# Editing a minibinder against a fasciclin domain-containing protein

The target is a fasciclin domain-containing protein.

Target sequence: MFRKIAIGTVAALFVVGASHARTEAAQQKDIVDTAVAAGSFKTLAAALTAAGLVDTLKGKGPFTVFAPTDDAFAKLPAGTVESLLKPENKAKLVRLLTYHVVAGKVMAADVVKVTSAKAVSGDTIMVKVANGGVTVDNANVVKTDIAASNGVIHVIDTVIMPKGF

Starting binder sequence: SEEKKRELEEKLEEYEELALELADDPDEFRQYMAKYQFMVNLGKENDPEVLELLIEIMERMIRELEEIRREKEEENQ

Structure prediction before any mutation:
């Protein structure tokens, strides 16, 4: 029973909740805020801001995000991140970041059942399951099923790139 | 430009129509609509290079749904 169901203007007065425009339901962190709170996705957060994708990824979803860590970005050649963050490269950055997003809530149990996934960019991410692990393109999935209010995050150790990038 | 925004809007409408036609169940519908709404939000962008990219993405998304429609039609014969 959704006594605290926020249809915009509903507010609540108690522990289990009430039918109010309660910020408690809106305070379960979305994908962006979840990544920021984790502390190891500072480069991704800066990239999302530079690409104008923050509000888009705070949308309804559900979305699945393959989130590269700061260490994953550090594997890129020196100057690559700095170049991508320049305003003149915004379209290139949007292409790269939308390649990390899949529409829908794709849990790790579902990821291991497929050999590919379609990014919202329309490009195909290749999935391999081997040696007790999962890769997406050339990236290892190192943590799975990080819950967010509008989807799920899977952590990857390498930035993945669409063909022709 | 206004021309690129209009073109993007036309692609968004084409995709939405295909998605409504093709979705067989609520999960499939939610997936298609999540993509659609993601692109609608991005399409509020004014940068013409970003808009060109979004048009290209929409064209790929439409081709994907057209392929799915063809495959479903072949299965149903």
């Amino acid at each position: 029973m959704f006594r605290k169901i926020a249809i915009g203007t509903v507010a609540a007065l108690f522990v289990v909740g009430a039918s109010h425009a309660r910020t408690e339901a809106a305070q379960q962190k979305d994908i962006v805020d979840t990544a920021v709170a984790a502390g190891s996705f500072k480069t991704l957060a800066a990239a999302l801001t530079a690409a104008g994708l923050v509000d888009t990824l705070k949308g309804k979803g559900p979305f699945t995000v393959f989130a590269p860590t700061d260490d994953a970005f550090a594997k890129l050649p020196a100057g690559t991140v700095e170049s991508l963050l320049k305003p003149e490269n915004k379209a290139k950055l949007v292409r790269l970041l939308t390649y990390h997003v899949v529409a829908g809530k794709v849990m790790a149990a579902d990821v291991v059942k497929v050999t590919s996934a379609k990014a919202v960019s329309g490009d195909t991410i290749m999935v391999k399951v081997a040696n007790g692990g999962v890769t997406v393109d050339n990236a290892n999935v190192v943590k799975t099923d990080i819950a967010a209010s509008n989807g799920v995050i899977h952590v990857i150790d390498t930035v993945i790139m669409p063909k022709g990038f | 430009s206004e021309e690129k925004k209009r073109e993007l809007e036309e692609k968004l409408e084409e995709y939405e129509e295909l998605a409504l036609e093709l979705a067989d169940d609520p999960d499939e519908f939610r997936q298609y609509m999540a993509k659609y709404q993601f692109m609608v939000n991005l399409g509020k962008e004014n940068d013409p290079e970003v808009l060109e990219l979004l048009i290209e993405i929409m064209e790929r998304m439409i081709r994907e749904l057209e392929e799915i429609r063809r495959e479903k039609e072949e299965e149903n014969q």

All structures and outcomes here are computed predictions rather than measurements, and real binding may differ.

## The margins of the interface

What does Gln31Glu do in the binder's second helix? Predicted affinity rises, and this design becomes the incumbent. Gln31 only grazes the target's Ala103 and Gly104, whereas Glu31 settles against Ala103. The two side chains are similar in size, and the closer fit may explain the gain, since no salt bridge appears for the new charge.

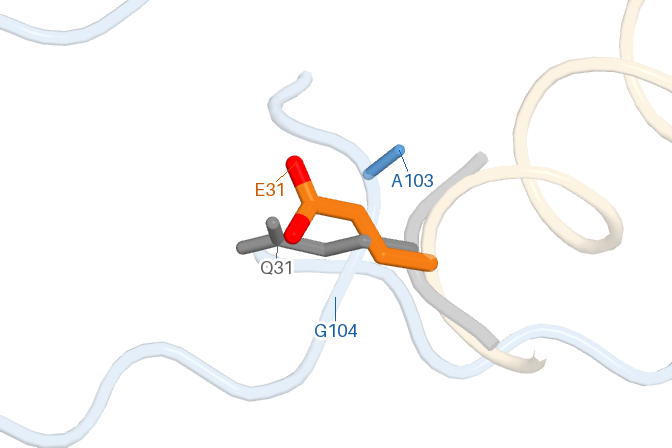
Gln31Glu beside target Ala103 and Gly104, with the old side chain in gray, the new one in orange and target residues in blue. These views use one predicted model apiece and draw its polar contacts as dashes; a bond that most other predictions lack is treated as absent in the text.

Does reversing a charge in the third helix with Glu66Lys matter? Predicted affinity stays about the same, and the incumbent is retained. Neither side chain makes a lasting contact with the target, which probably leaves this position free to carry either charge.

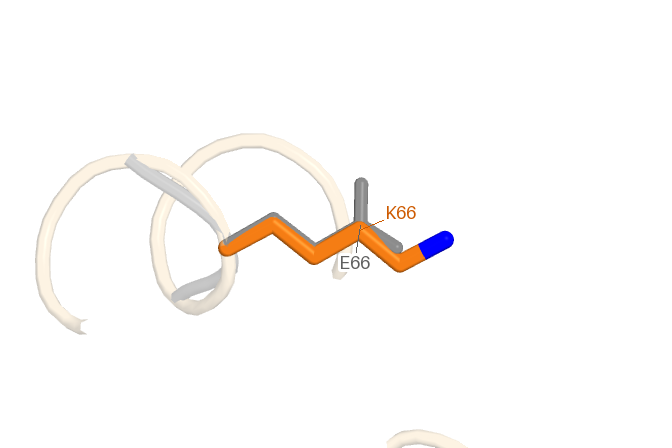
Glu66Lys, with the old binder laid onto the new pose and no target residue near enough to draw.

## The middle of helix 2 and the adjoining loop

What happens with Phe38Gln? Predicted affinity falls sharply. In the incumbent, the Phe38 ring nestles among the target's Leu53, Thr56, Leu57, Phe63, Thr98 and Val120, a largely hydrophobic pocket. With glutamine, the binder has no reliable placement on the target. A polar amide is costly to bury and probably cannot replace the ring's broad nonpolar surface.

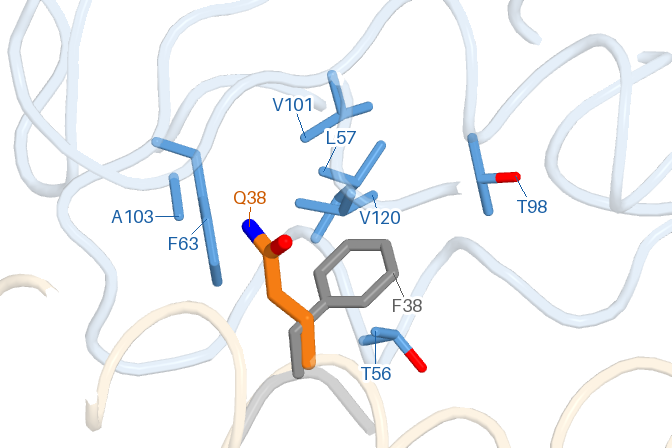
Phe38Gln laid onto the earlier pose, among target Thr56, Leu57, Phe63, Thr98, Val101, Ala103 and Val120.

How does Phe38Asn + Asn41His + Glu45Thr fare? There is a large fall in predicted affinity, and no dependable pose emerges. The edits take away the binder's pocket ring, replace the asparagine resting on target Thr56, and remove the loop carboxylate that forms a salt bridge with target Lys90. Losing the ring could be enough, but this design cannot separate the three effects.

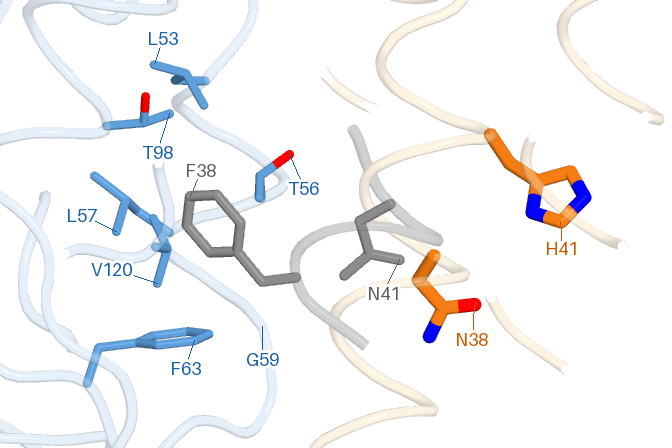
Phe38Asn and Asn41His laid onto the earlier pose, near target Leu53, Thr56, Leu57, Gly59, Phe63, Thr98 and Val120.

And Phe38Ile + Asn41Tyr + Glu45Gln, at the same positions? Predicted affinity falls steeply. Binder Ile38 reaches target Thr56, Phe63 and Val120 but misses Leu53, Leu57 and Thr98, suggesting that it fills only part of the pocket. Binder Tyr41 still lies against target Thr56.

In the loop, binder Gln45 trades the salt bridge for hydrogen bonds to target Lys90 and the backbone of target Ala51. Binder Gln37 also gains a hydrogen bond to the backbone of target Gly61. These new bonds apparently do not make up for what is lost, though no single edit can be blamed.

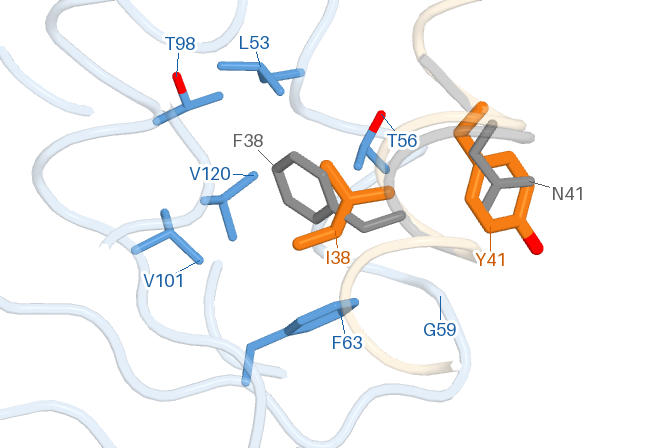
Phe38Ile and Asn41Tyr with target Leu53, Thr56, Gly59, Phe63, Thr98, Val101 and Val120.

## The start of helix 3, the pocket and its rim

What follows from Glu49Lys, early in the third helix? Predicted affinity falls. Both side chains merely brush the target's Glu88 and Ala91, so the contacts do not explain the loss. A lysine near target Glu88 might look attractive, but opposite charges in the same neighborhood do not guarantee a salt bridge.

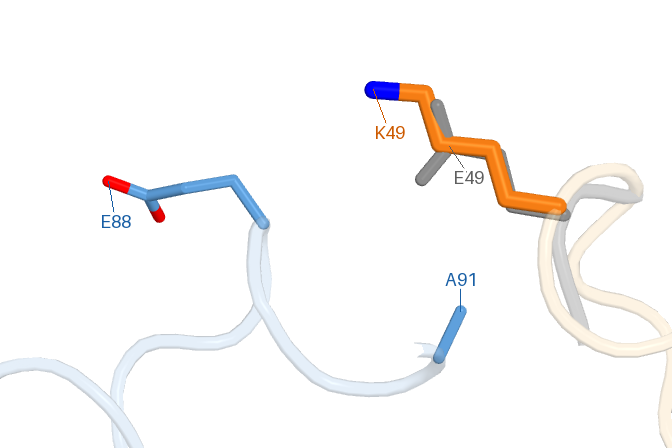
Glu49Lys near target Glu88 and Ala91.

What does Asn41His do on its own? The edit lowers predicted affinity. Histidine rests on target Thr56 just as asparagine does, so there is no change of partner to account for the result. The smaller amide may simply suit this spot beside the pocket better than a rigid ring.

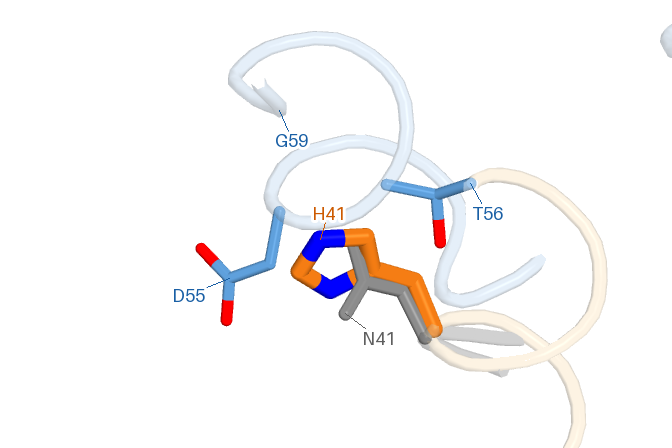
Asn41His beside target Asp55, Thr56 and Gly59.

How does the binder respond to Phe38Tyr + Glu45Ser + Glu49Ala? Its predicted affinity falls a long way, and its position on the target becomes uncertain. Tyrosine keeps the aromatic ring but would bring a hydroxyl into a mostly nonpolar pocket. Serine cannot form the salt bridge to target Lys90, and alanine shortens a side chain that skims target Glu88 and Ala91. Any of these could contribute, so tyrosine's own effect remains unknown.

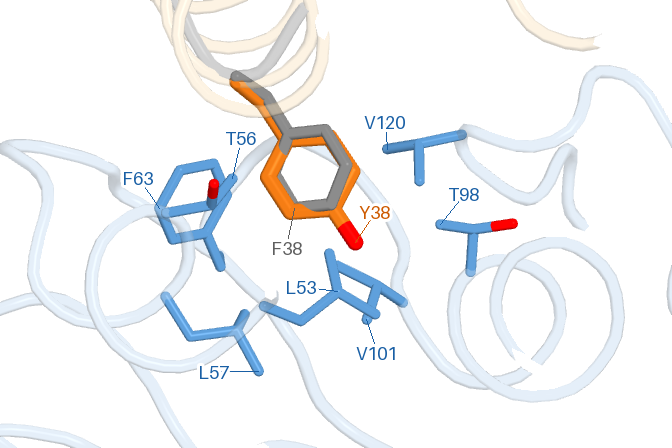
Phe38Tyr laid onto the earlier pose, among target Leu53, Thr56, Leu57, Phe63, Thr98, Val101 and Val120.

What about Phe38Leu alone? Predicted affinity falls heavily, with no trustworthy pose. Leucine is hydrophobic, but it is smaller than phenylalanine and branched instead of flat. This suggests that nonpolar character is not enough: spanning the target's pocket, from Leu53 and Leu57 to Phe63 and Val120, seems to take the ring's size and shape.

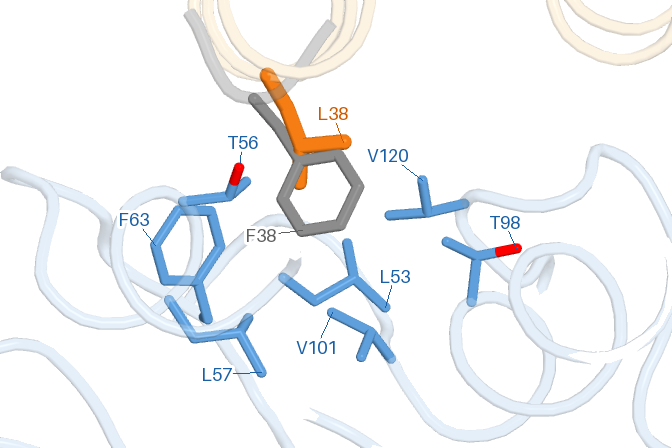
Phe38Leu with target Leu53, Thr56, Leu57, Phe63, Thr98, Val101 and Val120.

## Along the two contact helices

What comes of Glu64Trp, farther along the third helix? The result is a steep fall in predicted affinity. Glu64 makes only glancing contact with target Lys118, yet the tryptophan design cannot be placed with confidence. So light a contact hardly explains the loss, although the bulky double ring may be difficult to accommodate here.

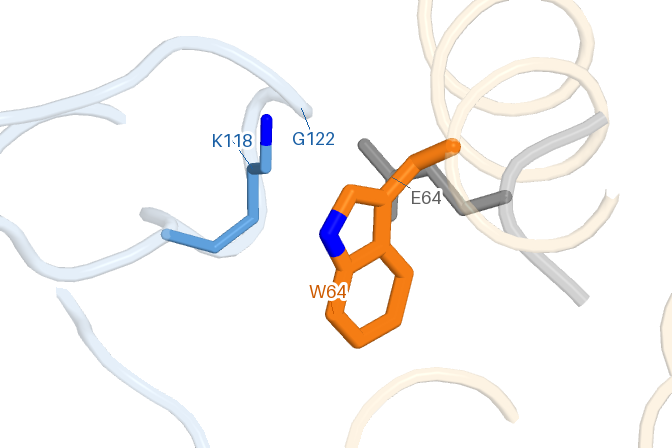
Glu64Trp near target Lys118 and Gly122.

How does Asn41Lys compare with the incumbent? Predicted affinity falls far below it. Lysine keeps the contact with target Thr56 and also reaches target Gly59, so touching more of the target is no assurance of a gain. Taken with the histidine result, this suggests that binder position 41 prefers a compact, neutral side chain.

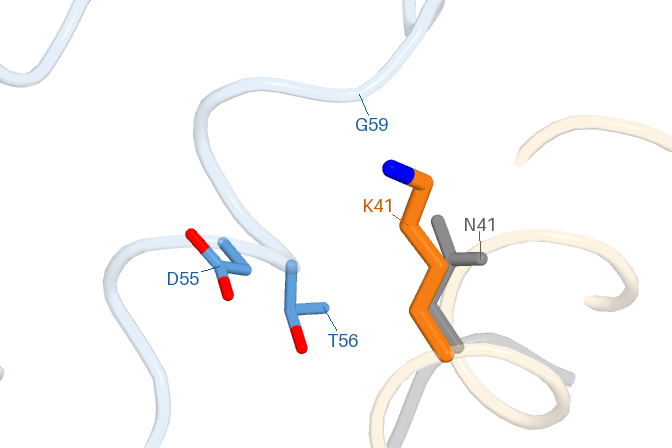
Asn41Lys near target Asp55, Thr56 and Gly59, with the old binder laid onto the new pose.

What is the effect of Leu53Gln in the binder's third helix? Predicted affinity drops sharply. The binder's leucine lies against target Val94 and Arg95, whereas glutamine keeps only Arg95. Binder Phe38 also loses touch with the target's own Leu53. A polar side chain here probably gives up a hydrophobic contact and disturbs the seating of the neighboring helix as well.

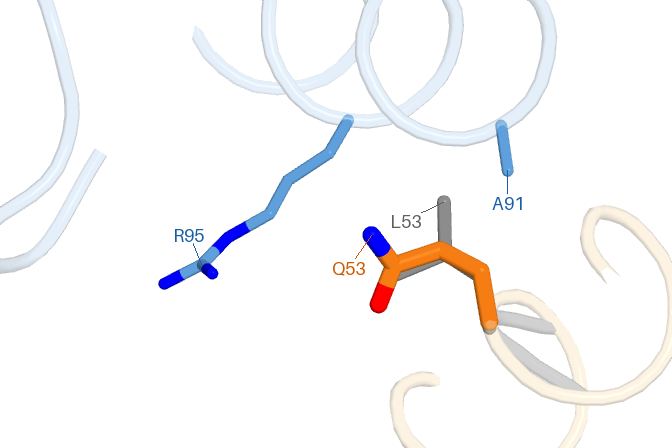
Binder Leu53Gln near target Ala91 and Arg95, with the old binder laid onto the new pose.

## The connecting loop and its flanking helices

Where does Lys35Glu + Glu45Gln + Asp47Leu lead? It brings a large fall in predicted affinity and leaves the pose unresolved. In the incumbent, Lys35 leans on target Ala103, Glu45 pairs with target Lys90, and Asp47 skims target Pro87 and Lys90. Removing both loop acids may weaken the attraction to that lysine, but the charge reversal at binder position 35 could matter too.

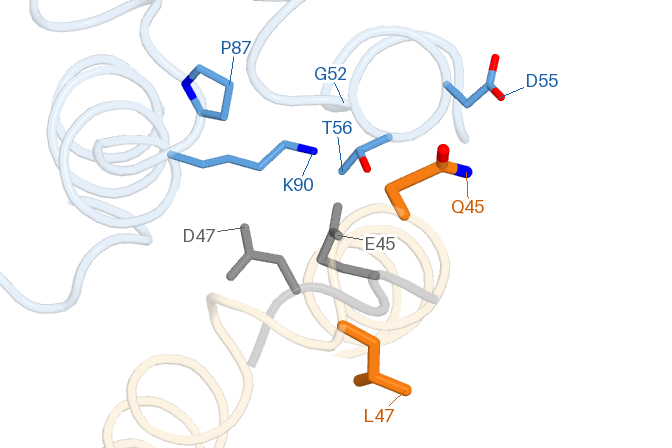
Glu45Gln and Asp47Leu with target Gly52, Asp55, Thr56, Pro87 and Lys90.

Where does Lys35Val + Val50Leu + Glu64Tyr lead? Predicted affinity rises, and all three edits join Gln31Glu in the new incumbent. Binder Val35 only brushes target Ala103 and Val120, where lysine rested on Ala103. Binder Leu50 sits on target Val94 alone, where valine also met Lys90 and Ala91. Binder Tyr64 turns a marginal contact with target Lys118 into a firm one, plausibly because an aromatic ring can lie along a lysine's hydrocarbon stem.

Other binder residues gain contacts too: Arg30 with target Pro62, Glu31 with target Gly104, and Met39 with target Val120. The benefit may therefore come from a small reseating of the whole binder, and no edit can take the credit alone. Tyrosine's presence here does show that the tryptophan result does not rule out every aromatic side chain at position 64.

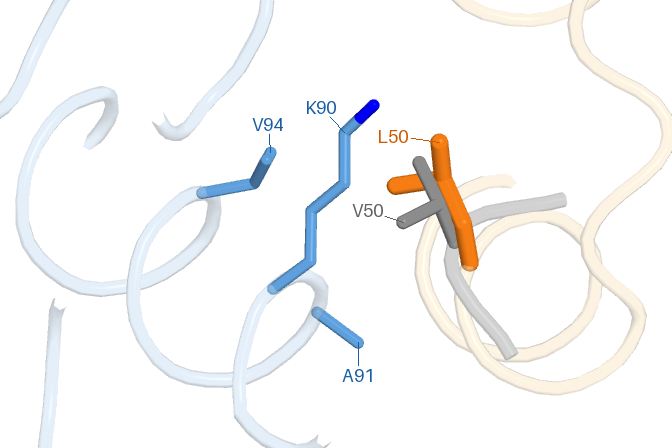
Val50Leu beside target Lys90, Ala91 and Val94.

## The face of helix 3

What does Ile57Glu do to this incumbent? Predicted affinity falls greatly. Isoleucine fits against target Ser121, while glutamate makes only faint contact with target Arg95 and Ser121. No salt bridge forms with the arginine, so the edit probably sacrifices close packing and leaves an unpaired charge at the interface.

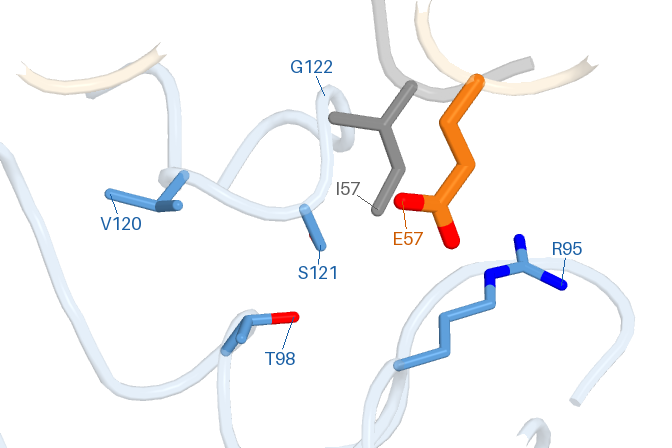
Ile57Glu among target Arg95, Thr98, Val120, Ser121 and Gly122.

How does Arg30His + Asp47Tyr + Leu53Trp turn out? A steep fall in predicted affinity results, with no convincing pose. In the incumbent, Arg30 rests on target Pro62, Asp47 grazes target Lys90, and the binder's Leu53 fits against target Ala91, Val94 and Arg95. Tryptophan may be too large for that space between helices, but its effect cannot be separated from those of the other edits.

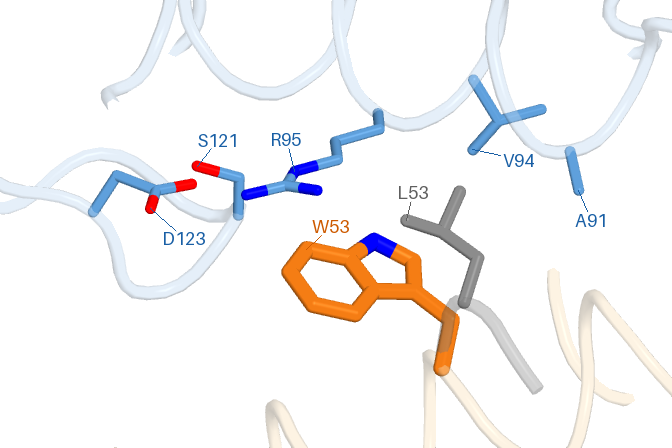
Binder Leu53Trp with target Ala91, Val94, Arg95, Ser121 and Asp123.

Does exchanging one positive side chain for another with Arg60Lys matter? Predicted affinity holds roughly level, so the incumbent keeps its arginine. Lysine gives up a hydrogen bond to the backbone of target Ser121 and gains a salt bridge with target Asp123. Both side chains touch target Gly122 and sit near the like charge of target Arg95. The exchanged interactions may be of similar value.

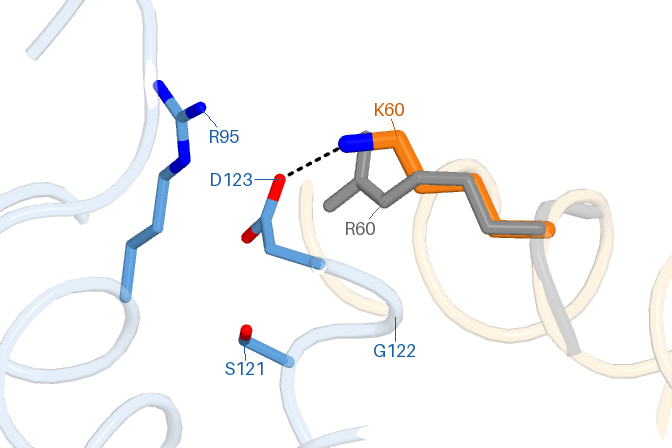
Arg60Lys beside target Arg95, Ser121, Gly122 and Asp123.

## The whole interface

The best design carries Gln31Glu + Lys35Val + Val50Leu + Glu64Tyr. Its predicted affinity is far above that of the starting binder, and its interface is modelled with confidence.

Final binder sequence: SEEKKRELEEKLEEYEELALELADDPDEFREYMAVYQFMVNLGKENDPELLELLIEIMERMIRYLEEIRREKEEENQ

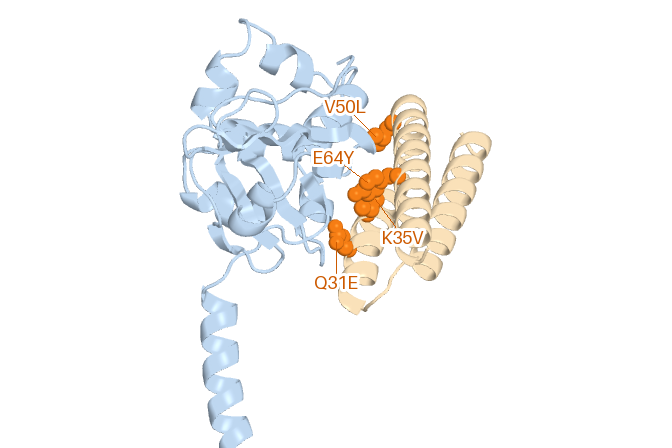
The final complex, with the target in pale blue, the binder in pale orange and the side chains that differ from the start as orange spheres.

The predictions favor a binder built around phenylalanine at position 38, filling the pocket lined by the target's Leu53, Thr56, Leu57, Phe63, Thr98 and Val120. Every design that replaces it has much lower predicted affinity, even when leucine is the only change. On the third helix, they favor medium-sized aliphatic side chains: binder Leu53 against target Ala91, Val94 and Arg95, and binder Ile57 against target Ser121.

Around this core, the predictions favor the binder's compact Asn41 on target Thr56 and glutamates at binder positions 31 and 49. Binder position 60 accepts either arginine or lysine. The binder's Val35, Leu50 and Tyr64 are supported as a set. The salt bridge from binder Glu45 to target Lys90 looks worth keeping, although that position changes only alongside other edits.

The changes to avoid, by these predictions, are smaller or polar side chains at binder position 38, polar or charged replacements at 53 and 57, histidine or lysine at 41, lysine at 49 and tryptophan at 64. Extra contacts around the edge appear to be no substitute for a well-filled hydrophobic core.